# Fitting a helical minibinder to a DUF2059 protein

The site on this target, a DUF2059 domain-containing protein from Erythrobacter, posed a problem of shape and mixed chemistry. Several helices formed a long, largely hydrophobic surface, where aromatic side chains lay among glycines and alanines, with acidic and amide groups nearby. A 65-residue minibinder had to cover that uneven surface without crowding it or leaving buried polar groups unpaired.

Target sequence: MHWIKTLSLAGAALSLPTVGHAQTADLIACMEGGYSEADQATIDRYVSEFSINDDSLAQALGMALGTRLEECAGPDAEEETVILLAQHRFALLSEKGIEASRPDVVEVVRRIDTLLSNEDRARFMKLFSIMVFGDPETGKQSGLNEEDVDWFSNVIIDEPVNGSIEQSEYIGAYLAARVLRETALEQLAPE

Starting binder: MESFEEIREKIENDGSNSLEKIRNEVRELLKNGENIKTAIVYFFIYLLLFIEFPPRKIYKIIFKK

In silico complex, binder last:
């Protein structure tokens, strides 16, 4: 603490990165460790035994991360910062859980990432996000028009794995977790 | 707080229920002095349900009109 006060007069802040990005990176890094043995075991179990139907593991994860969120965010943190850090960490751990247990799902999503043009991929993810999480402007799914729904339908009609309902659920969960992680990161560190 | 089944019904059946609405609810819980662990558990239940239902939501949008 005292060395920071020393730097405030000398203009050391002139060489600092933008406050938002540097602070965000520190907060995210803080959430990567520092857990008790019991809380770390809960996090490890969430990842190793990930299931979209297991609300008891999600409850346990919330308990484990809640303590660390207070520690990392600090006593003066805004509620929005706490919420965004929680969203980011939940999403990251969910992605890791799916990656560990469902390589078939990861492969399908990799194909979306590589076979669509950058423009088509962005449009796909935007429409997916509205369908699942609601339009960020209105908070509703009603922002979709018929052309967008038809376009989105045509993208998914050629599923490379026309597999089980469960596979489709985990593909959706993986993409949803990606949206959650990316939107939290963007909102934590706006341009 | 709502029970898990009440939350599941809202997400599954209510097209106006959105991530921003849920984040606002959690924000209000924290502003009102709720225990952070309680608020985060509530938030994670919602987040899990949001990632559980994308195929059902997408199917309803594409084929239900």
């Amino acid at each position: 603490m005292h060395w920071i006060k020393t730097l405030s007069l000398a203009g050391a802040a002139l060489s600092l990165p933008t406050v938002g990005h540097a602070q965000t990176a520190d907060l995210i890094a803080c959430m990567e460790g520092g857990y008790s043995e019991a809380d770390q075991a809960t996090i490890d179990r969430y990842v190793s035994e990930f299931s979209i139907n297991d609300d008891s593991l999600a409850q346990a994860l919330g308990m484990a991360l809640g303590t660390r969120l207070e520690e990392c965010a600090g006593p003066d943190a805004e509620e929005e910062t706490v919420i965004l850090l929680a969203q980011h960490r939940f999403a990251l751990l969910s992605e890791k859980g799916i990656e560990a247990s469902r390589p078939d799902v990861v492969e399908v999503v990799r194909r979306i990432d590589t076979l669509l043009s950058n423009e088509d991929r962005a449009r796909f993810m935007k429409l997916f996000s509205i369908m699942v999480f609601g339009d960020p402007e209105t908070g509703k799914q009603s922002g979709l028009n018929e052309e967008d729904v038809d376009w989105f339908s045509n993208v998914i009609i050629d599923e490379p794995v026309n597999g089980s309902i469960e596979q489709s659920e985990y593909i959706g969960a993986y993409l949803a977790a990606r949206v959650l992680r990316e939107t939290a990161l963007e909102q934590l560190a706006p341009e | 707080m709502e029970s898990f089944e009440e939350i599941r019904e809202k997400i599954e059946n209510d097209g106006s229920n959105s991530l921003e609405k849920i984040r606002n609810e959690v924000r209000e819980l924290l502003k009102n002095g709720e225990n952070i662990k309680t608020a985060i558990v509530y938030f994670f239940i919602y987040l899990l349900l949001f990632i559980e239902f994308p195929p059902r939501k997408i199917y309803k949008i594409i084929f239900k009109k």

All structures were generated by a model, and all effects on binding were computed from them rather than measured. Each mutant was built on the best design so far, called the parent sequence, and compared with it.

## Glycine 15 to alanine and valine 41 to serine

In the starting binder, Gly15 in the second helix grazed target Gln141, while Val41 in the third lay against target Gln59, Gly62 and Met63. With both mutations, the modelled interaction got stronger, and this mutant became the parent sequence.

Ala15 still only brushed the target, but Ser41 formed hydrogen bonds to the backbone of target Gln59 and Met63. A small hydroxyl-bearing residue plausibly suited this close approach, and alanine may have steadied its helix. Neither mutation was tested alone.

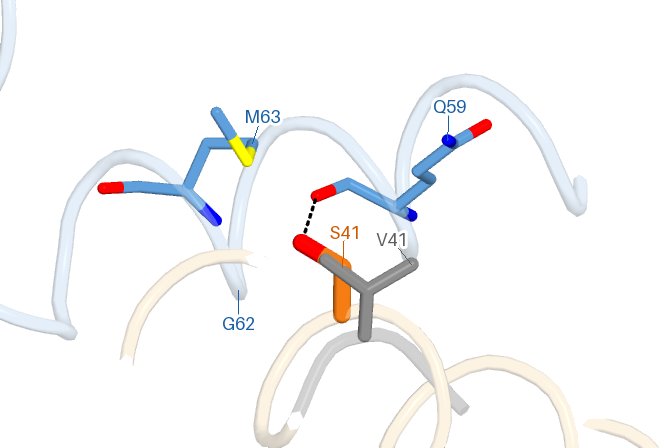
Valine 41 to serine beside target Gln59, Gly62 and Met63, with the old side chain gray, the new one orange and target residues blue. Dashes in these pictures mark polar contacts in a single prediction; the discussion ignores those that don't recur across predictions.

## Aspartate 14 to asparagine

Binder Asp14 sat in a loop with no lasting target contact. Removing its charge left predicted binding about the same, and the mutation was not kept. Asn14 just reached target Gln141. Elsewhere, binder Arg56 gained a salt bridge to target Glu169 while some packing was lost, changes that may have offset each other.

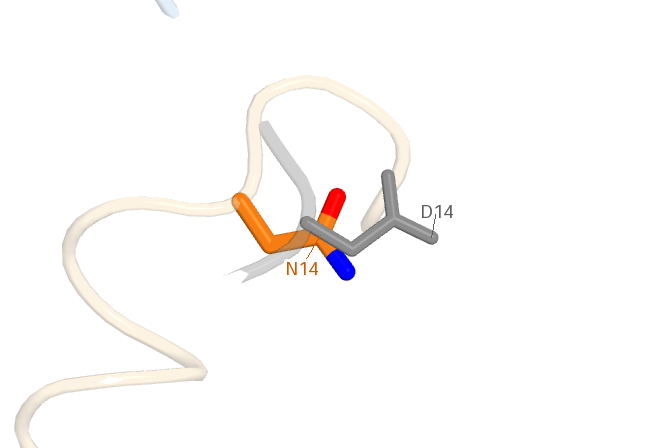
Aspartate 14 to asparagine, with the old binder overlaid on the new pose and no target residue near enough to draw.

## Arginine 23 to serine and phenylalanine 43 to threonine

Arg23, in the binder's second helix, made a salt bridge with target Glu80, touched Ile83 and hydrogen-bonded to Gln87 and Gln187. Binder Phe43 covered target Ile83, Ala86 and Gln87 from the third helix. Predicted binding was far weaker for the double mutant, which was discarded.

The binder could not be placed with confidence, so no new contacts could be assigned. Shortening both side chains probably stripped a shared patch of polar and hydrophobic support, though their contributions could not be separated.

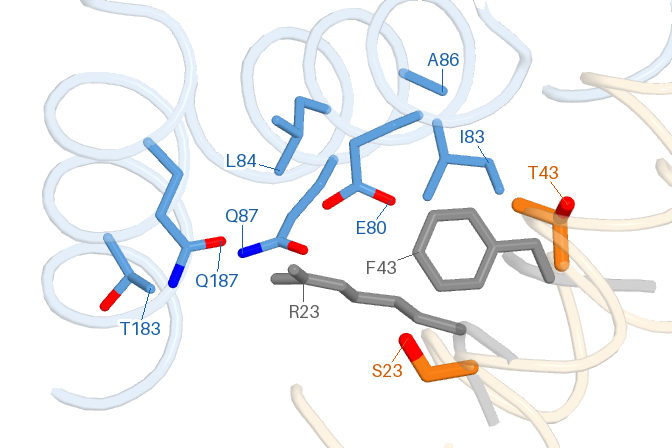
Arginine 23 to serine and phenylalanine 43 to threonine, overlaid on the earlier pose near target Glu80, Ile83, Ala86, Gln87 and Gln187.

## Lysine 65 to arginine

Lys65, at the binder's C terminus, had no steady partner on the target. The modelled interaction was essentially unchanged by arginine, so lysine stayed. Arg65 did rest against target Val149, but a contact from a presumably mobile chain end may have been worth little.

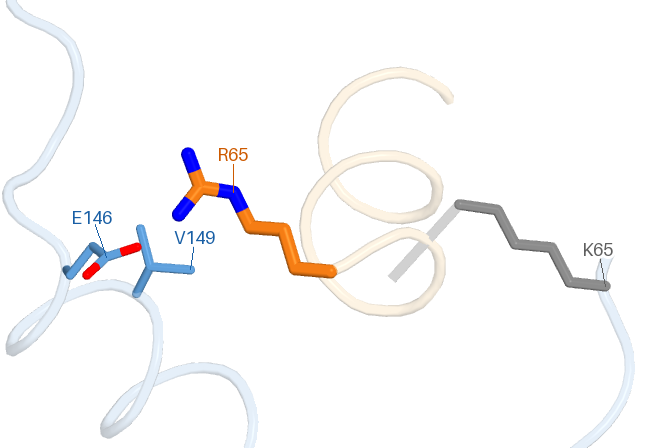
Lysine 65 to arginine near target Glu146 and Val149, with the old binder overlaid on the new pose.

## Isoleucine 61 to phenylalanine

Late in the binder's third helix, Ile61 leaned on target Met131. Phenylalanine weakened predicted binding and was dropped. The ring met the same methionine and found no additional partner. Its bulk may have fitted less well, but the contacts did not explain the loss.

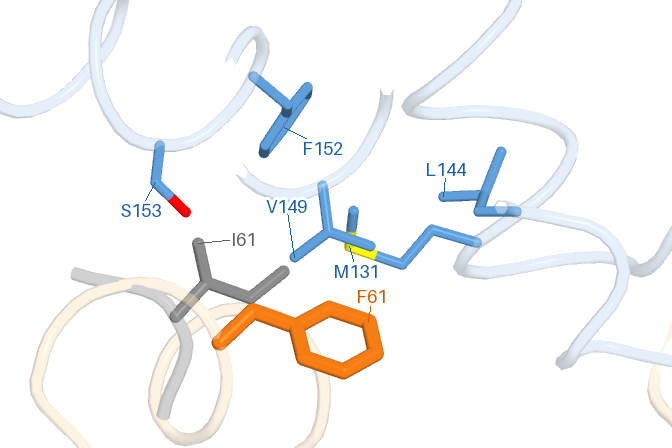
Isoleucine 61 to phenylalanine among target Met131, Leu144, Val149, Phe152 and Ser153.

## Isoleucine 62 to leucine

Binder Ile62 made only glancing contact with target Ser153 and Ile156. Predicted binding held about level with leucine, and the parent sequence was retained. Leu62 settled against target Ile156, suggesting that this spot accepted either branching pattern in an aliphatic side chain of this size.

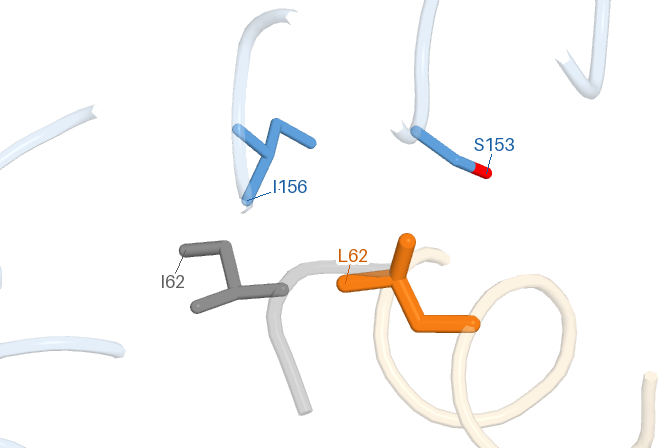
Isoleucine 62 to leucine beside target Ser153 and Ile156, with the old binder overlaid on the new pose.

## Isoleucine 36 to arginine

Near the start of the third helix, binder Ile36 lay across target Gly66 and Glu70. The modelled interaction got weaker with arginine, which was not kept. Arg36 touched Glu70 without forming a salt bridge and no longer covered Gly66, which binder Lys37 now contacted. A compact hydrophobic group probably suited the flat surface at this glycine better than a long, charged one.

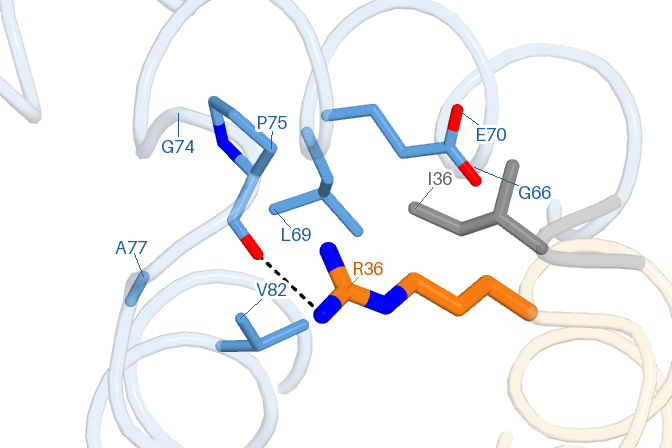
Isoleucine 36 to arginine near target Gly66, Leu69, Glu70 and Val82.

## Serine 41 to leucine

Binder Ser41 was hydrogen-bonded to the target backbone at Gln59 and Met63. With leucine, predicted binding was much weaker, so serine remained.

Leu41 touched target Gln59, Gly62 and Met63, as valine had, but its side chain could form no hydrogen bonds. Binder Ile40, Phe44 and Leu48 also lost contact with target Gly62, Ala58 and Phe50, respectively. The larger residue probably wedged the helices apart, disturbing packing beyond its own position.

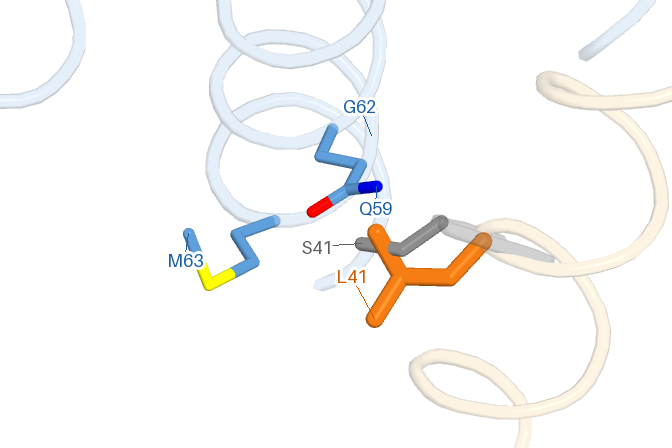
Serine 41 to leucine against target Gln59, Gly62 and Met63.

## Leucine 47 to isoleucine

Midway along the third helix, binder Leu47 nestled against target Gln87, Phe90 and Leu180. Its isomer gave a weaker modelled interaction and was set aside. Ile47 kept those partners, but binder Leu48 lost target Phe50, and binder Ile51 lost target Ala176. Branching closer to the backbone may have shifted the neighbouring packing.

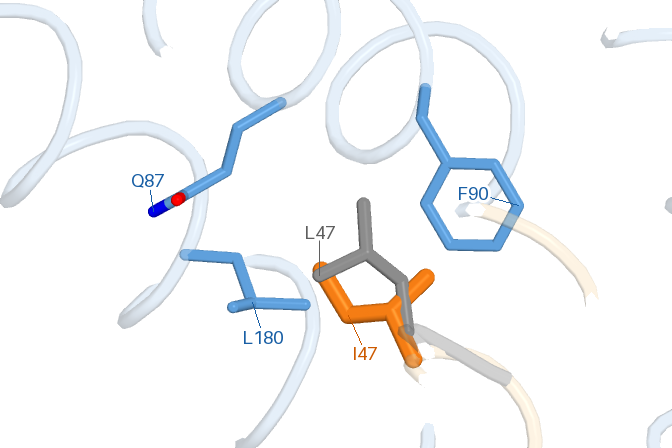
Leucine 47 to isoleucine beside target Gln87, Phe90 and Leu180.

## Arginine 23 to isoleucine and lysine 37 to methionine

Binder Arg23 had polar links to target Glu80, Gln87 and Gln187 and touched Ile83, while binder Lys37 rested on target Met63. Making both residues hydrophobic left predicted binding far weaker, and neither mutation was kept.

Ile23 retained only Ile83, and Met37 touched Met63 and Gly66. Binder Arg27 also lost its salt bridge to target Glu80. Leaving that glutamate without either arginine was a likely cause, although a cost from Met37 could not be excluded.

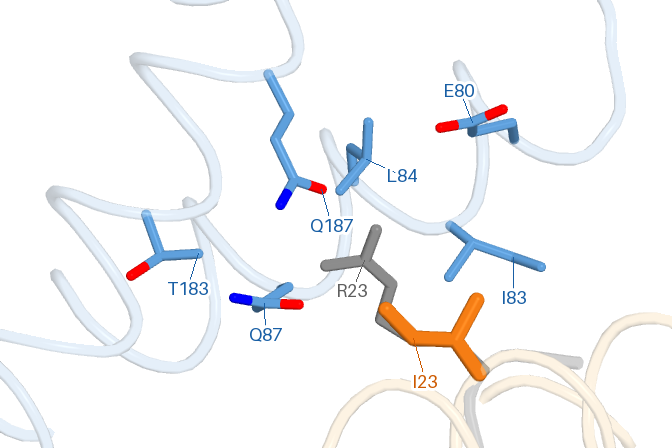
Arginine 23 to isoleucine near target Glu80, Ile83, Gln87 and Gln187.

## Leucine 19 to phenylalanine

Leu19, in the binder's second helix, touched target Phe133 and Leu180. Predicted binding was stronger with phenylalanine, and the mutant became the parent sequence.

Phe19 lay on Leu180, and distant binder Arg56 gained a salt bridge with target Glu169. Meanwhile, binder Arg23 lost its hydrogen bonds to target Gln87 and Gln187, and binder Leu47 moved off Leu180. The ring may have filled this hydrophobic space better, but such mixed changes gave no single explanation.

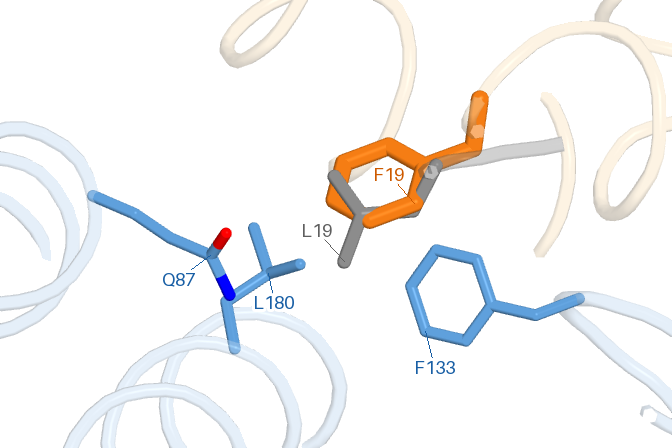
Leucine 19 to phenylalanine beside target Gln87, Phe133 and Leu180.

## Isoleucine 61 to phenylalanine, with Phe19 present

In the new parent sequence, binder Ile61 still contacted target Met131. The modelled interaction again got weaker, and isoleucine stayed. This time Phe61 left the methionine and only skimmed target Val149, and contacts gained elsewhere did not compensate. A loss in both backgrounds suggested that the rigid ring suited this position poorly.

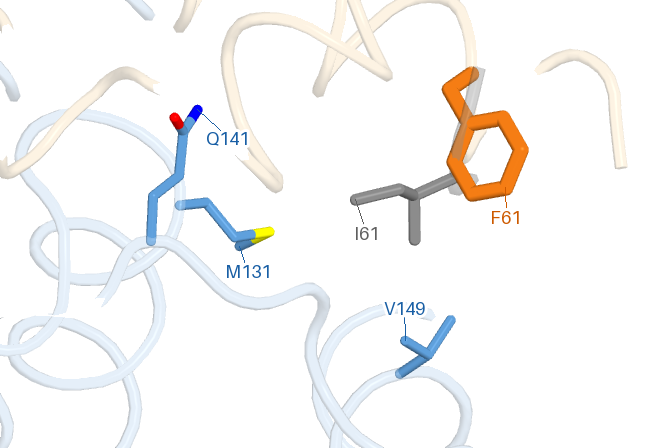
Isoleucine 61 to phenylalanine near target Met131, Gln141 and Val149.

## Phenylalanine 19 to isoleucine and arginine 27 to alanine

Binder Phe19 rested on target Leu180, while binder Arg27 paired with target Glu80 and lay along Ile83. Together the mutations weakened predicted binding and were rejected.

Ile19 still reached Leu180, but Ala27 hardly met target Glu79 and Ile83. Binder Arg23 also lost its bridge to Glu80 and lay against target Ile83 and Leu84. The missing charge pairs were again a plausible cause, though removing the ring may have contributed.

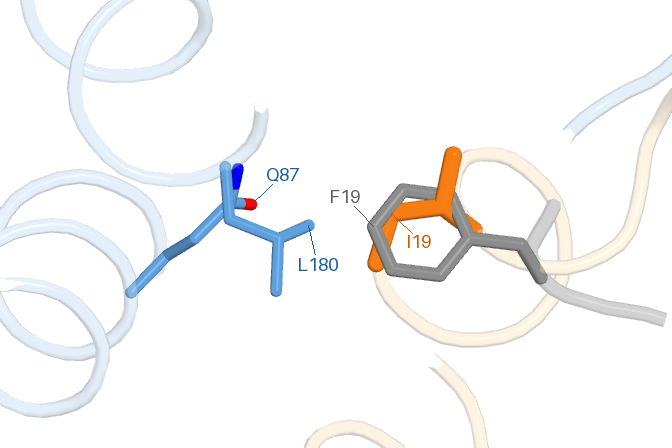
Phenylalanine 19 to isoleucine beside target Gln87 and Leu180.

## Asparagine 17 to serine

Asn17, early in the binder's second helix, made no consistent contact with the target. Predicted binding was weaker with serine, which was not carried forward. Ser17 had no steady partner either, and other binder residues even gained contacts, so the interface did not account for the result. An effect on the binder's own helix was possible.

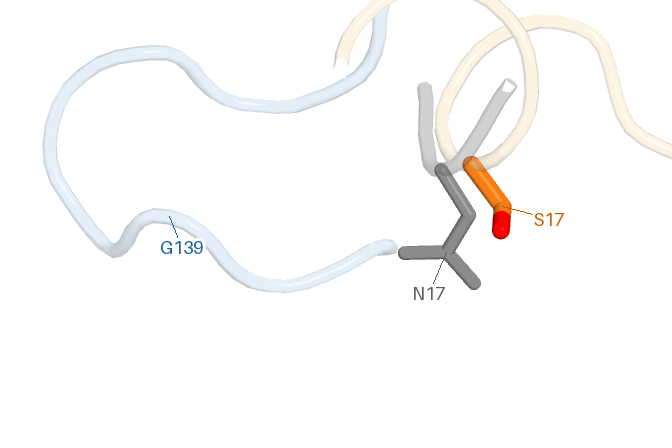
Asparagine 17 to serine near target Gly139.

## Proline 55 to alanine

Binder Pro55 sat within the third helix, against target Gly172. Alanine made the modelled interaction stronger and was adopted into the parent sequence.

Ala55 contacted target Glu169 and Ala173. Binder Ile51 gained target Phe90 and Leu180, and binder Leu47 gained target Gln87, although binder Phe19 lost Leu180. Proline lacks the amide hydrogen used in helical hydrogen bonding, so alanine may have let the helix seat more evenly while staying small enough to fit.

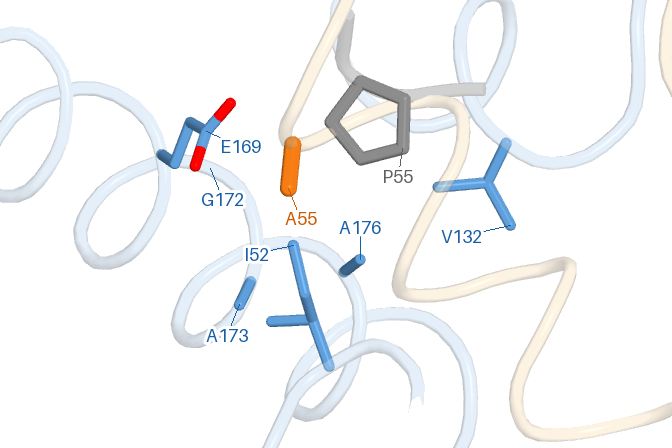
Proline 55 to alanine among target Ile52, Val132, Glu169, Gly172, Ala173 and Ala176.

## Glutamate 52 to lysine and isoleucine 58 to phenylalanine

In the third helix, binder Glu52 touched Ile52 of a target loop, and binder Ile58 sat among target Phe128, Phe152, Ile156 and Gly172. Predicted binding was weaker for this mutant, so the parent sequence stood.

Lys52 hydrogen-bonded to target Asn53, while Phe58 kept the old partners and added target Ser168 and Ile171. However, binder Leu48 lost Asn53, and binder Ala15 lost target Phe133. Either the charge reversal or crowding by the ring could have outweighed the added contacts.

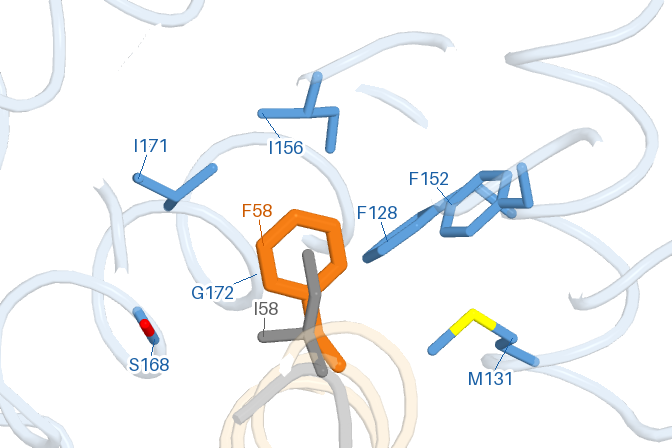
Isoleucine 58 to phenylalanine among target Phe128, Phe152, Ile156, Ser168, Ile171 and Gly172.

## Aspartate 14 to asparagine and lysine 65 to arginine

Binder Asp14 now brushed target Gly139, and binder Lys65 hydrogen-bonded to target Asn154. Combined, the mutations made no appreciable difference to predicted binding and were not kept. Asn14 grazed target Gly139 and Lys140, while Arg65 had no steady contact. As in the single mutants, these loop positions appeared tolerant of conservative changes.

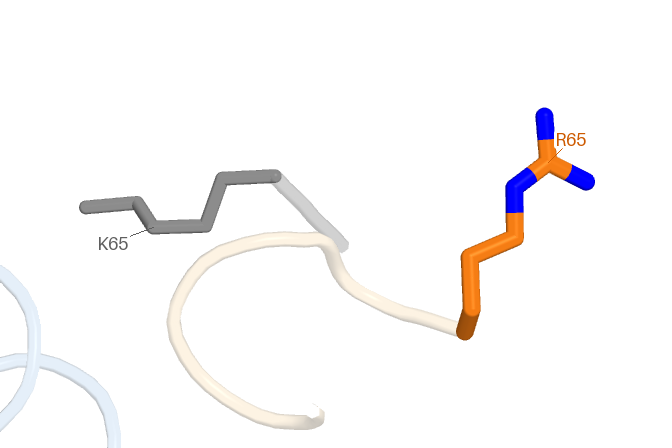
Lysine 65 to arginine, with the old binder overlaid on the new pose and no target residue near enough to draw.

## Isoleucine 36 to valine and glutamate 52 to lysine

Binder Ile36 covered target Gly66 and Glu70, and binder Glu52 lay against target Ile52. The modelled interaction got weaker, and both mutations were dropped.

Val36 kept the same partners. Lys52 again bonded to target Asn53 as binder Leu48 lost that residue, while binder Phe43 and Ile51 lost target Ala86 and Ala177, respectively. Its presence in two weaker mutants made Lys52 a suspect, but it was never tested alone.

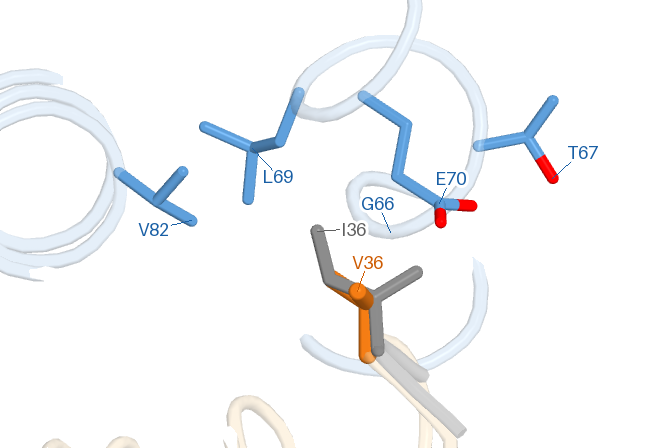
Isoleucine 36 to valine near target Gly66, Thr67, Leu69, Glu70 and Val82.

## The resulting design

The best design carried glycine 15 to alanine, leucine 19 to phenylalanine, valine 41 to serine and proline 55 to alanine. Its predicted binding was far stronger than that of the starting binder, and its interface was modelled with confidence.

Final binder: MESFEEIREKIENDASNSFEKIRNEVRELLKNGENIKTAISYFFIYLLLFIEFPARKIYKIIFKK

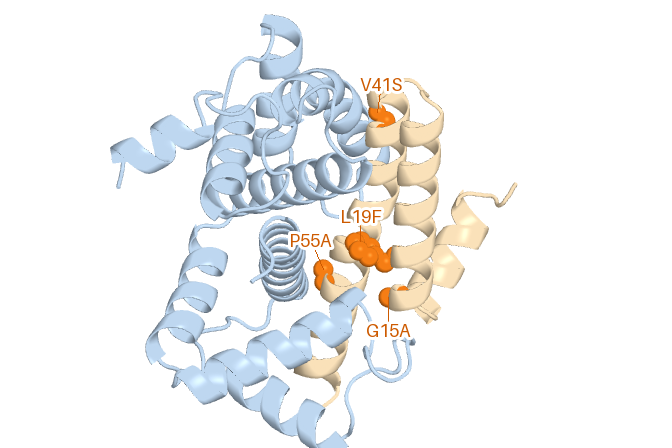
The whole final complex, with the target pale blue, the binder pale orange and side chains that differ from the start as orange spheres.

## What the predictions favored

The predictions favored a long hydrophobic helical face. Binder Ile40, Phe43, Phe44, Leu47, Leu48 and Ile51 covered the target around Gly62, Ala86 and Phe90, while binder Pro54 and Ile58 extended the interface to target Phe128. Several of these were never mutated, so their roles were inferred from contacts alone.

Where helices approached closely, small binder residues did best: serine at 41, within hydrogen-bonding reach of the target backbone, and alanine rather than proline at 55. On the second helix, the models preferred phenylalanine at 19, finally beside target Phe133, and designs that kept Arg23 and Arg27 paired with target Glu80, although those arginines were only changed alongside other residues.

The binder changes to avoid were leucine at 41, phenylalanine for isoleucine at 61, isoleucine for leucine at 47, arginine for isoleucine at 36, serine at 17 and, less certainly, lysine at 52. Conservative changes at 14, 62 and 65 mattered little. Overall, predicted binding was strongest with side chains sized to the available space and positive charge held beside target Glu80.